Side-chain substitutions in an antibody Fv modelled against a Burkholderiaceae lysozyme

The starting design is an antibody Fv whose heavy-chain loops, with light CDR-L3, lie against a largely helical surface of a Burkholderiaceae lysozyme, or possibly one domain of it. All structures and binding effects described here are computed, not measured.

Target sequence: MHLSWWRQLDEVRQRVIANMCFNMGIDKLLGFAHMLAALKLHNFAVAAAEMKNSKWFGQVGDRAVRLCSAMSTGVMPVAAGVA

Starting design: VH: QVQLVQSGAEVKKPGSSVKVSCKASGGSISKLLIGWVRQAPGQGLEWVGSVFSGLGILNYARKFQGRVTITADKSSNIAYMELTSLRFEDTAVYYCARLSASYYDDDSLNIYAYIDVWGQGTTVTVSS VL: QSALTQPPSASGSPGQSVTISCTGTYNDIRDGDLVSWYQQHAGKVPKLMIFEVSKRPSGVPDRFSGSKSGNTASLTVSGLQAEDEADYYCSSSKEVFGPPVFGGGTKLTVL

Backbone model:
């Protein structure tokens, strides 16, 4: 259990971490040291900034933009067709 | 490449407990999302729960909450499912499974799961 | 009972096509949810046939196809062969960490 503290995050940020984990793998996620340190302290603005300042961000495209927004705001994006 | 090999059949009395093991090969258990599915004789598939120990994620089907404990041991590369307070209706084949995740190209950031590797199953019989 | 409804049986002759339906409530299958399908021969472990509504894993013949419209997912088996005789289960999940739901299963008989 390397990230046991993440279960104390709200559901949105837990979903962001899960998305990143399944996209890049647990080993690469654990390499986001500054992002994880900020996230552990609930400093979501810094965590989102670290996500944007990564090679991963440029490789994933629009999904990475939505993940950074969800990290920063705590709000899930609205699915297409939802009022 | 990932293979899942489960422990052997169990015969248990009502009120007792069973712990089924699922050994992974071809990958570290801490990097696998392991699920448990059961099938009673002549019946369909039923979800029990899952573990992804890399992130400390545990989910139990509501029907089993309070009676099931699912764990994974990185050092042995074995996942476990323990079901307590056994009843006759818990008689079933219990499968461990590797779940793969996909994210559908919608705007919701949902992660969807499906089972792409199945263990061979472990028959648990609850009998007086 | 299951919250995903499948017909208990389906049948077709060799070479024909059969469609198996999987209908959910708004909580199980709705717009945006992904569906997977599993084949289980008698006495065997299940096998993934379709994931993400319509995708086939490697090794699954292209005569197996999947689709979804509203609350109903469909598995179509074309060019029926004797080995297609099996039980077929649909499954839906809203997220990888939530419990998936299985349909009750459909016994497909090849006449």
């Amino acid at each position: 259990m390397h990230l046991s503290w993440w279960r104390q995050l709200d559901e949105v940020r837990q979903r962001v971490i899960a998305n990143m984990c399944f996209n890049m793998g647990i080993d690469k996620l654990l390499g986001f040291a500054h992002m994880l340190a900020a996230l552990k302290l609930h400093n979501f603005a810094v965590a989102a900034a670290e996500m944007k300042n990564s090679k991963w961000f440029g490789q994933v495209g629009d999904r990475a933009v939505r993940l950074c927004s969800a990290m920063s705001t705590g709000v899930m994006p609205v699915a297409a067709g939802v009022a | 490449q990932v293979q899942l090999v489960q422990s052997g059949a169990e015969v248990k009395k009502p009120g007792s407990s069973v712990k089924v093991s699922c050994k992974a090969s071809g990958g570290s258990i801490s990097k696998l999302l392991i699920g448990w599915v059961r099938q009673a004789p002549g019946q369909g598939l039923e979800w029990v729960g899952s573990v992804f120990s890399g992130l400390g994620i545990l989910n139990y089907a509501r029907k089993f909450q309070g009676r099931v404990t699912i764990t994974a041991d990185k050092s042995s590369n074995i996942a476990y499912m323990e079901l307590t307070s056994l009843r006759f209706e818990d008689t079933a084949v219990y499968y461990c499974a590797r779940l793969s995740a996909s994210y559908y190209d919608d705007d919701s950031l949902n992660i969807y799961a499906y089972i792409d590797v199945w263990g061979q199953g472990t028959t648990v019989t609850v009998s007086s | 009972q299951s919250a995903l409804t499948q017909p208990p049986s389906a049948s077709g002759s060799p070479g024909q096509s059969v469609t198996i339906s999987c209908t959910g409530t708004y909580n199980d299958i709705r717009d945006g949810d992904l569906v997977s399908w599993y084949q289980q021969h008698a006495g065997k472990v299940p096998k993934l046939m379709i994931f993400e509504v319509s995708k086939r894993p490697s090794g699954v013949p292209d005569r197996f196809s999947g689709s979804k419209s509203g609350n109903t997912a469909s598995l179509t088996v074309s060019g029926l062969q004797a080995e297609d005789e099996a039980d077929y289960y649909c499954s839906s999940s809203k997220e990888v960490f939530g419990p998936p739901v299985f349909g009750g299963g459909t016994k497909l008989t090849v006449l």

Numbering is sequential along each chain. Heavy CDR-H1 and CDR-H2 meet the target around its Trp6, Cys21, Ile26 and Asp27. Heavy CDR-H3 extends from target Phe22 to Arg63, Arg66 and Pro77, while light CDR-L3 meets target Arg15, Ala18 and Phe22. Each variant is compared with the parent sequence, the best design up to that point.

(1) Heavy leucine 58 to phenylalanine in CDR-H2 accompanies heavy aspartate 107 to proline and isoleucine 111 to valine in CDR-H3. Leu58 has no stable contact, Asp107 pairs with target Arg66, and Ile111 touches target Ala18 and Asn19. The variant shows improved predicted binding and becomes the parent. Phe58 lies along target His2, Leu3 and Ser4, Pro107 meets target Ala79, and Val111 touches target Asn19 and Phe22. Added packing may outweigh the lost salt bridge, though no substitution can be credited alone.

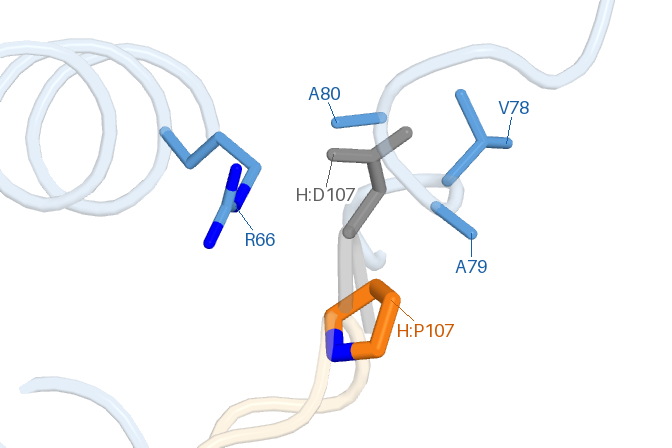
Heavy aspartate 107 to proline near target Arg66 and Ala79, with the old side chain gray, the new one orange and target residues blue. Each close-up shows one of several predicted models, with close polar atoms joined by dashes; the discussion ignores those that don't recur across predictions.

(2) Heavy leucine 109 to asparagine alters a CDR-H3 side chain resting against target Arg15, Leu67 and Pro77. All told, the variant is predicted to bind more weakly and is discarded. Asn109 hydrogen-bonds to target Arg66 but loses Pro77, suggesting that an amide compensates poorly for hydrophobic packing here.

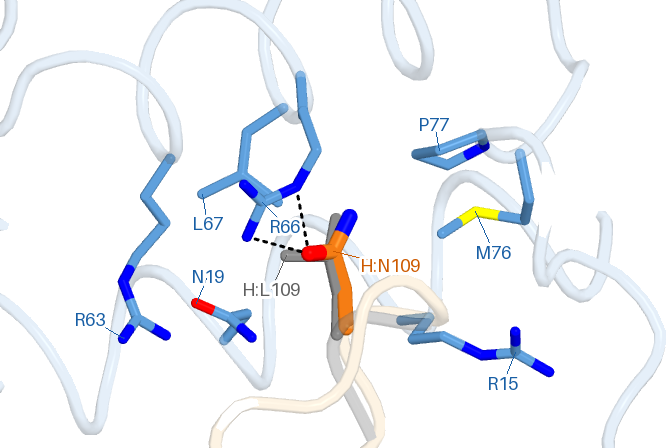
Heavy leucine 109 to asparagine among target Arg66, Leu67 and Pro77.

(3) Heavy glycine 54 to methionine and asparagine 59 to tryptophan join light glycine 98 to tryptophan. Gly54 grazes target Ile26 and Leu30, Asn59 hydrogen-bonds to target Arg7, and Gly98 grazes target Trp6. According to the model, the combination likely diminishes binding greatly, and it is dropped. Met54 reaches target Leu3 and Ile26, but neither tryptophan finds a partner. Heavy Leu55 loses target Trp5, Leu29 and Leu30, so the added bulk may displace CDR-H2.

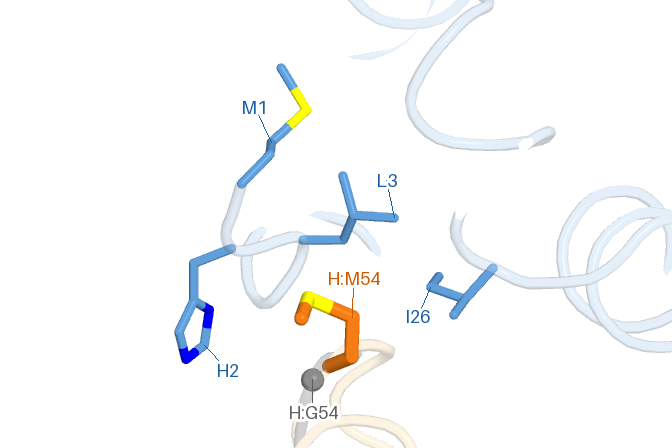
Heavy glycine 54 to methionine near target Leu3 and Ile26, with the old binder superimposed on the new pose.

(4) Heavy phenylalanine 52 to leucine replaces a CDR-H2 ring touching target Cys21 and Ile26. The variant shows stronger predicted binding and becomes the parent. Leu52 keeps only Ile26, while heavy Lys31 gains packing against target Asp27. The smaller hydrophobic side chain perhaps lets the neighbouring loops settle closer.

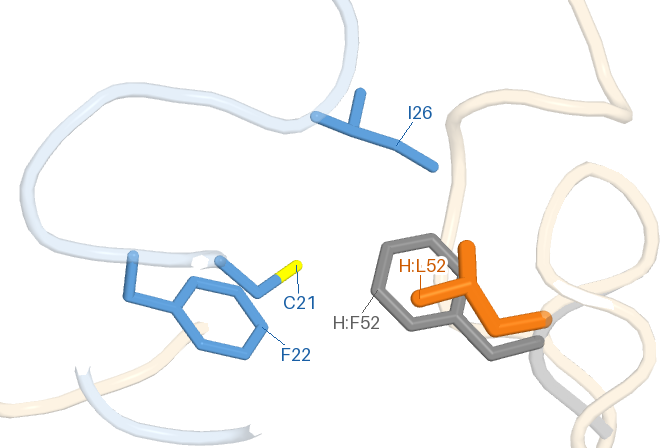
Heavy phenylalanine 52 to leucine beside target Cys21, Phe22 and Ile26.

(5) Heavy leucine 55 to phenylalanine is paired with heavy aspartate 105 to asparagine. Leu55 sits against target Ile26, Leu29 and Leu30, and Asp105 forms salt bridges with target Arg63 and Arg66. Overall, the variant is expected to bind far more weakly and is not kept. The pose shifts, with Phe55 meeting target Leu3, Trp6 and Ile26, and Asn105 hydrogen-bonding to target Arg66. Heavy Lys31 and Leu52 lose target Ile26. Either ring size or lost charge could be responsible.

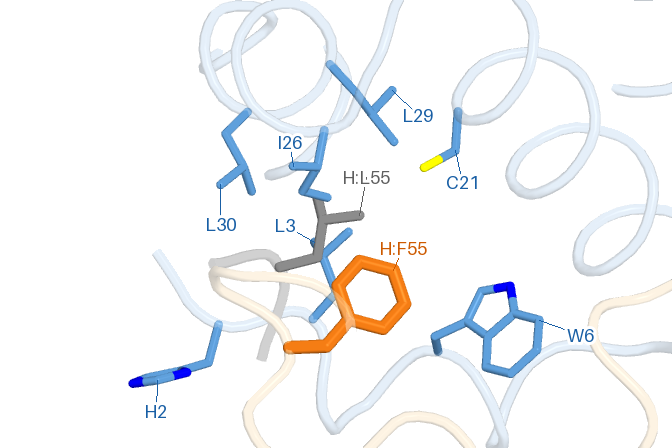
Heavy leucine 55 to phenylalanine near target Leu3, Trp6 and Ile26.

(6) Light glutamate 95 to aspartate shortens a CDR-L3 side chain lying against target Trp6. The model suggests that this diminishes binding, so the parent stands. Asp95 has no stable contact, and heavy CDR-H2 loses interactions with target Leu3 and Trp5. Since the charge is preserved, reduced reach is the likelier cause.

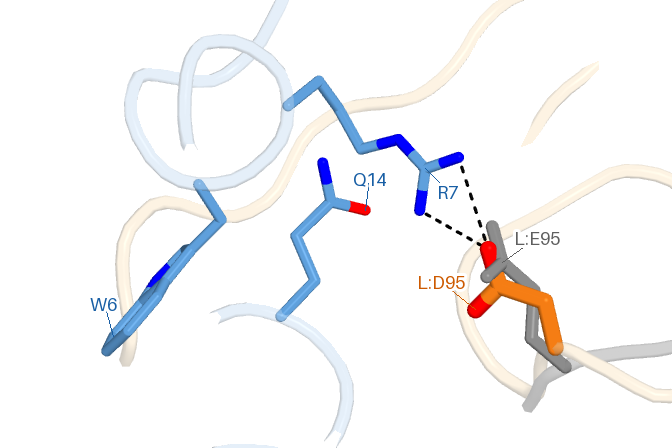
Light glutamate 95 to aspartate near target Trp6, Arg7 and Gln14.

(7) Heavy lysine 31 to isoleucine accompanies heavy glycine 56 to valine. Lys31 touches target Ile26 and pairs with Asp27, whereas Gly56 only brushes target Ser4 and Trp5. The variant shows greatly reduced predicted binding and is discarded. Val56 makes a backbone hydrogen bond to target Trp5, but Ile31 is disengaged. The lost salt bridge may matter, as may restricting a flexible glycine.

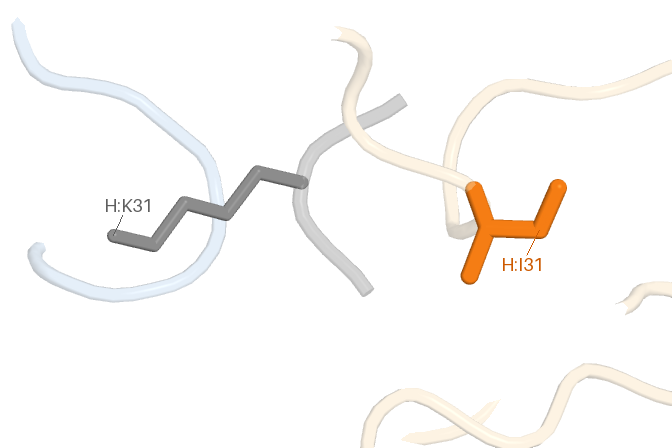
Heavy lysine 31 to isoleucine, with the old binder superimposed on the new pose and no target residue close enough to draw.

(8) Heavy phenylalanine 58 to tyrosine joins light glutamate 95 to tyrosine. The original residues contact target His2 to Ser4 and target Trp6, respectively. On balance, the variant is predicted to bind about as well, and the parent is retained. Tyr58 merely grazes target Trp6 and Arg7, while Tyr95 lies against target Gln14 and Arg15 and hydrogen-bonds to Gln14. Losses and gains may cancel.

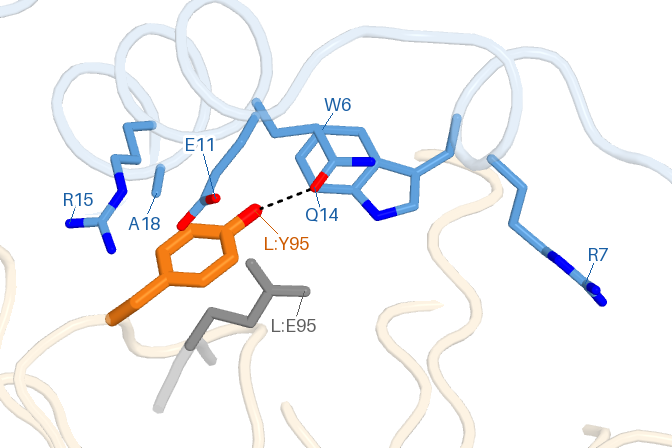
Light glutamate 95 to tyrosine near target Trp6, Gln14 and Arg15.

(9) Heavy aspartate 105 to glutamate and light glutamate 95 to tryptophan alter the partners of target Arg63 and Arg66 and of target Trp6, respectively. By the model's estimate, the pair likely weakens binding, and it is dropped. Glu105 pairs only with Arg63, and Trp95 exchanges Trp6 for target Ala18. Either change could carry the cost.

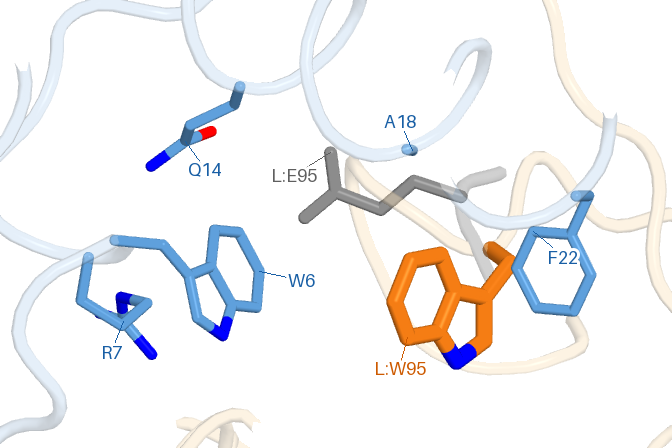
Light glutamate 95 to tryptophan near target Trp6 and Ala18.

(10) Heavy leucine 55 to phenylalanine returns with heavy tyrosine 103 to tryptophan and aspartate 105 to threonine. Leu55 covers target Ile26, Leu29 and Leu30, Tyr103 touches target Asn23 and Arg63, and Asp105 pairs with target Arg63 and Arg66. The variant shows much poorer predicted binding and is set aside. Phe55 packs broadly, including against target Ile17 and Cys21, Trp103 reaches target Asn19 and Phe22, and Thr105 is disengaged. The pose again shifts, and heavy Lys31 loses its salt bridge, suggesting that extra local packing does not repay a disturbed interface.

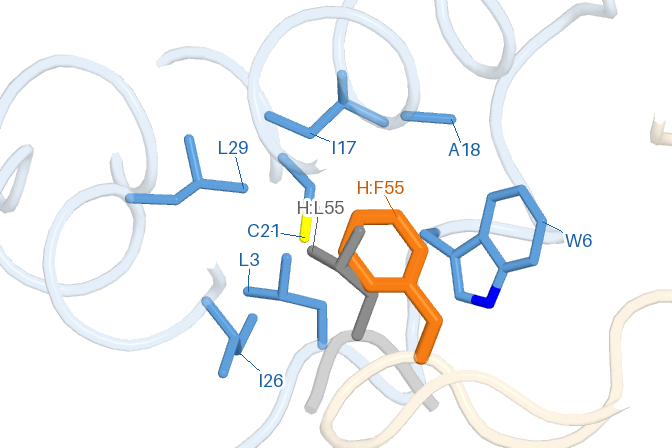
Heavy leucine 55 to phenylalanine among target Trp6, Ile17 and Cys21, with the old binder superimposed on the new pose.

(11) Heavy aspartate 105 to asparagine accompanies heavy leucine 109 to glycine. Asp105 pairs with target Arg63 and Arg66, and Leu109 touches target Arg15, Leu67, Met76 and Pro77. All told, the variant is expected to bind far more weakly and is discarded. Asn105 has no stable partner and Gly109 scarcely reaches the target, so CDR-H3 probably loses both electrostatic and hydrophobic anchoring.

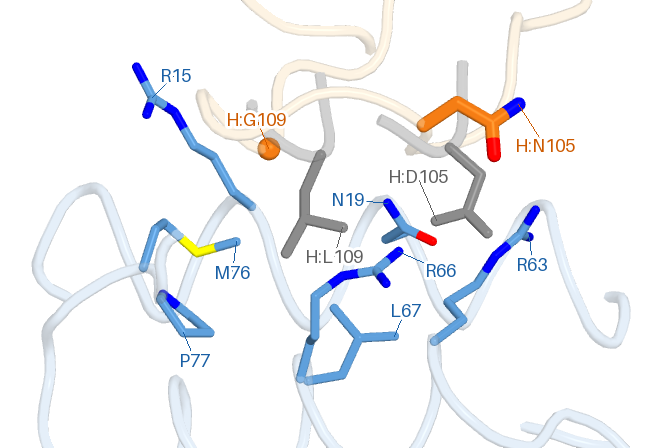
Heavy leucine 109 to glycine and aspartate 105 to asparagine near target Arg63, Arg66 and Leu67.

(12) Heavy serine 108 to tyrosine joins light proline 100 to isoleucine. Ser108 makes a backbone hydrogen bond to target Arg15, while Pro100 has no stable contact. The model indicates that the pair likely enhances binding, and it enters the parent sequence. Tyr108 preserves that bond and adds packing against target Val78, a plausible source of the gain. Ile100 remains out of contact but could act indirectly.

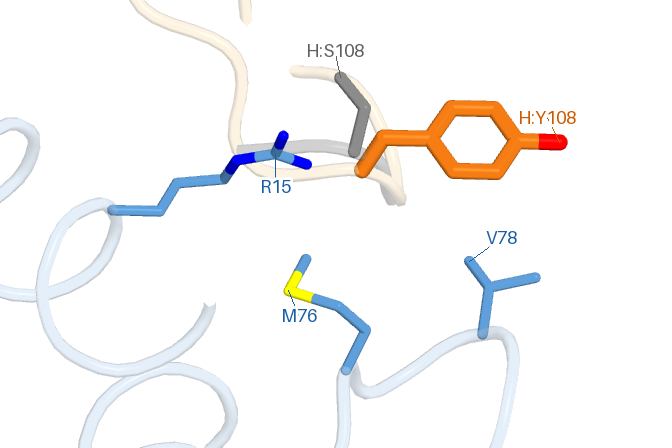
Heavy serine 108 to tyrosine near target Arg15, Met76 and Val78.

(13) Heavy tyrosine 103 to isoleucine accompanies heavy aspartate 105 to tyrosine. Tyr103 contacts target Asn23 and Arg63, and Asp105 pairs with target Arg63 and Arg66. The variant shows essentially unchanged predicted binding, so the parent stays. Ile103 adds target Phe22, while Tyr105 only brushes the arginines. Their salt bridges therefore appear dispensable in this combination, perhaps offset by the new packing.

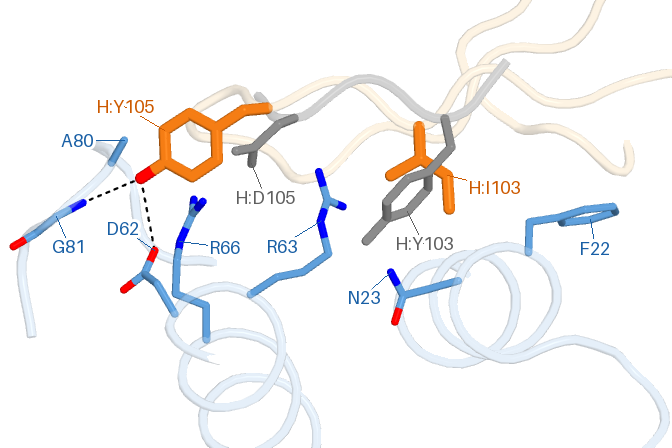
Heavy tyrosine 103 to isoleucine and aspartate 105 to tyrosine near target Phe22, Arg63 and Arg66.

(14) Heavy isoleucine 57 to tyrosine joins heavy proline 107 to methionine. Ile57 lies against target Trp5 and Trp6, and Pro107 grazes target Pro77 and Val78. Overall, the variant is predicted to bind much more weakly and is dropped. Tyr57 meets target Trp6 and Arg7, and Met107 meets target Ala80. The pose shifts, with heavy Leu52 and Leu55 losing contacts, possibly through crowding in CDR-H2 or loss of proline's rigidity in CDR-H3.

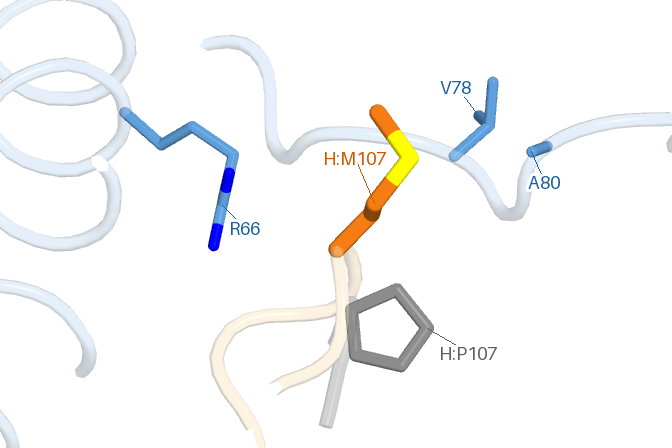
Heavy proline 107 to methionine near target Arg66, Val78 and Ala80.

(15) Heavy glycine 54 to alanine accompanies heavy tyrosine 103 to glutamate. Gly54 grazes target Leu30, while Tyr103 touches target Arg63 and hydrogen-bonds to Asn23. From what the model says, the pair likely enhances binding, and it is carried forward. Ala54 only brushes target Ile26 and Leu30, and Glu103 has no stable partner. Heavy Asn110 regains a hydrogen bond to target Arg15, but other interactions disappear, so the contacts do not explain the gain.

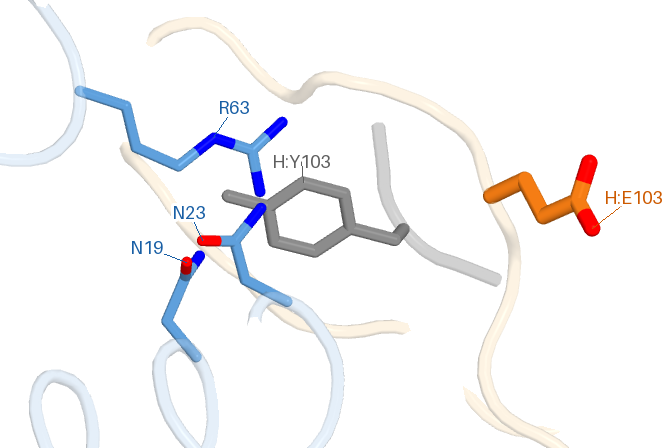
Heavy tyrosine 103 to glutamate near target Asn19, Asn23 and Arg63.

(16) Heavy serine 30 to alanine joins heavy valine 111 to isoleucine. Ser30 has no stable contact, whereas Val111 fits against target Ala18, Asn19 and Phe22. The variant shows sharply reduced predicted binding and is discarded. Ala30 remains out of contact, Ile111 keeps only Asn19, and heavy Leu55 loses target Trp5 and Leu29. The site may be too tight for an extra carbon, although that substitution is not isolated.

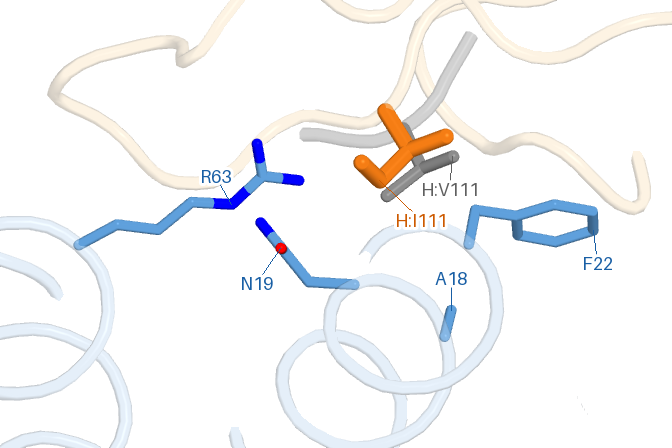
Heavy valine 111 to isoleucine beside target Ala18, Asn19 and Phe22.

(17) Heavy leucine 52 to serine and valine 111 to tryptophan accompany light valine 96 to leucine. Leu52 touches target Ile26, both valines touch target Phe22, and Val111 also meets target Ala18 and Asn19. Taken together, the variant is predicted to bind far more weakly and is not kept. No reliable bound arrangement emerges, so crowding around Phe22 and lost packing at Ile26 remain conjectures.

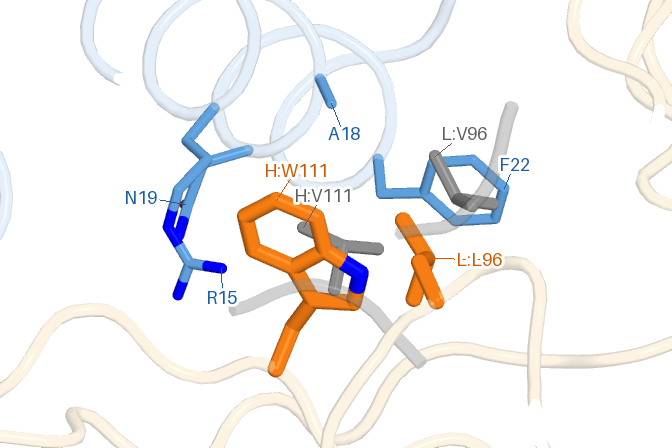
Heavy valine 111 to tryptophan and light valine 96 to leucine near target Ala18, Asn19 and Phe22.

The best design is variant 15, which has a confidently modelled interface and is predicted to bind far better than the start. It carries heavy Leu52, Ala54, Phe58, Glu103, Pro107, Tyr108 and Val111, with light Ile100.

Final design: VH: QVQLVQSGAEVKKPGSSVKVSCKASGGSISKLLIGWVRQAPGQGLEWVGSVLSALGIFNYARKFQGRVTITADKSSNIAYMELTSLRFEDTAVYYCARLSASEYDDPYLNVYAYIDVWGQGTTVTVSS VL: QSALTQPPSASGSPGQSVTISCTGTYNDIRDGDLVSWYQQHAGKVPKLMIFEVSKRPSGVPDRFSGSKSGNTASLTVSGLQAEDEADYYCSSSKEVFGPIVFGGGTKLTVL

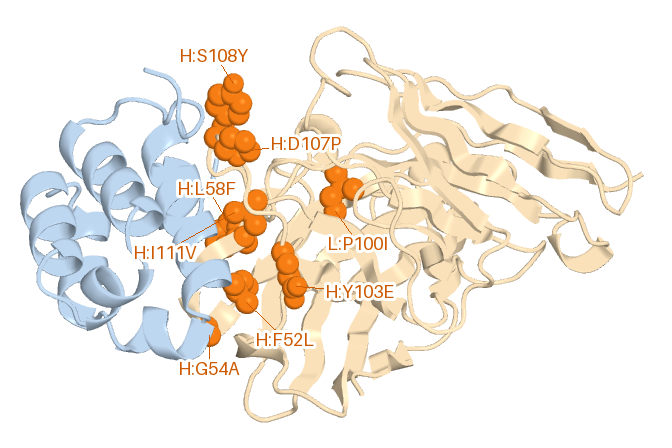
The final complex, with the target pale blue, the binder pale orange and side chains that differ from the start as orange spheres.

The predictions favor moderately sized aliphatic side chains at heavy 52, 55 and 57, covering target Trp5, Trp6, Ile26, Leu29 and Leu30, with heavy Phe58 along the target's N-terminus. Around target Phe22, they favor compact heavy Ala101, heavy Val111 and light Val96 beside light Phe97. Heavy Leu109 and Tyr108 supply hydrophobic and aromatic packing at target Leu67, Pro77 and Val78. The favored polar pairings join heavy Lys31, Asn59 and Asn110 to target Asp27, Arg7 and Arg15, respectively, while the pairing of heavy Asp105 with target Arg63 appears replaceable. The predictions disfavor asparagine or glycine at heavy 109, aspartate at light 95, and bulky additions at heavy 54 to 57 or 111, although most of these preferences rest on combined substitutions.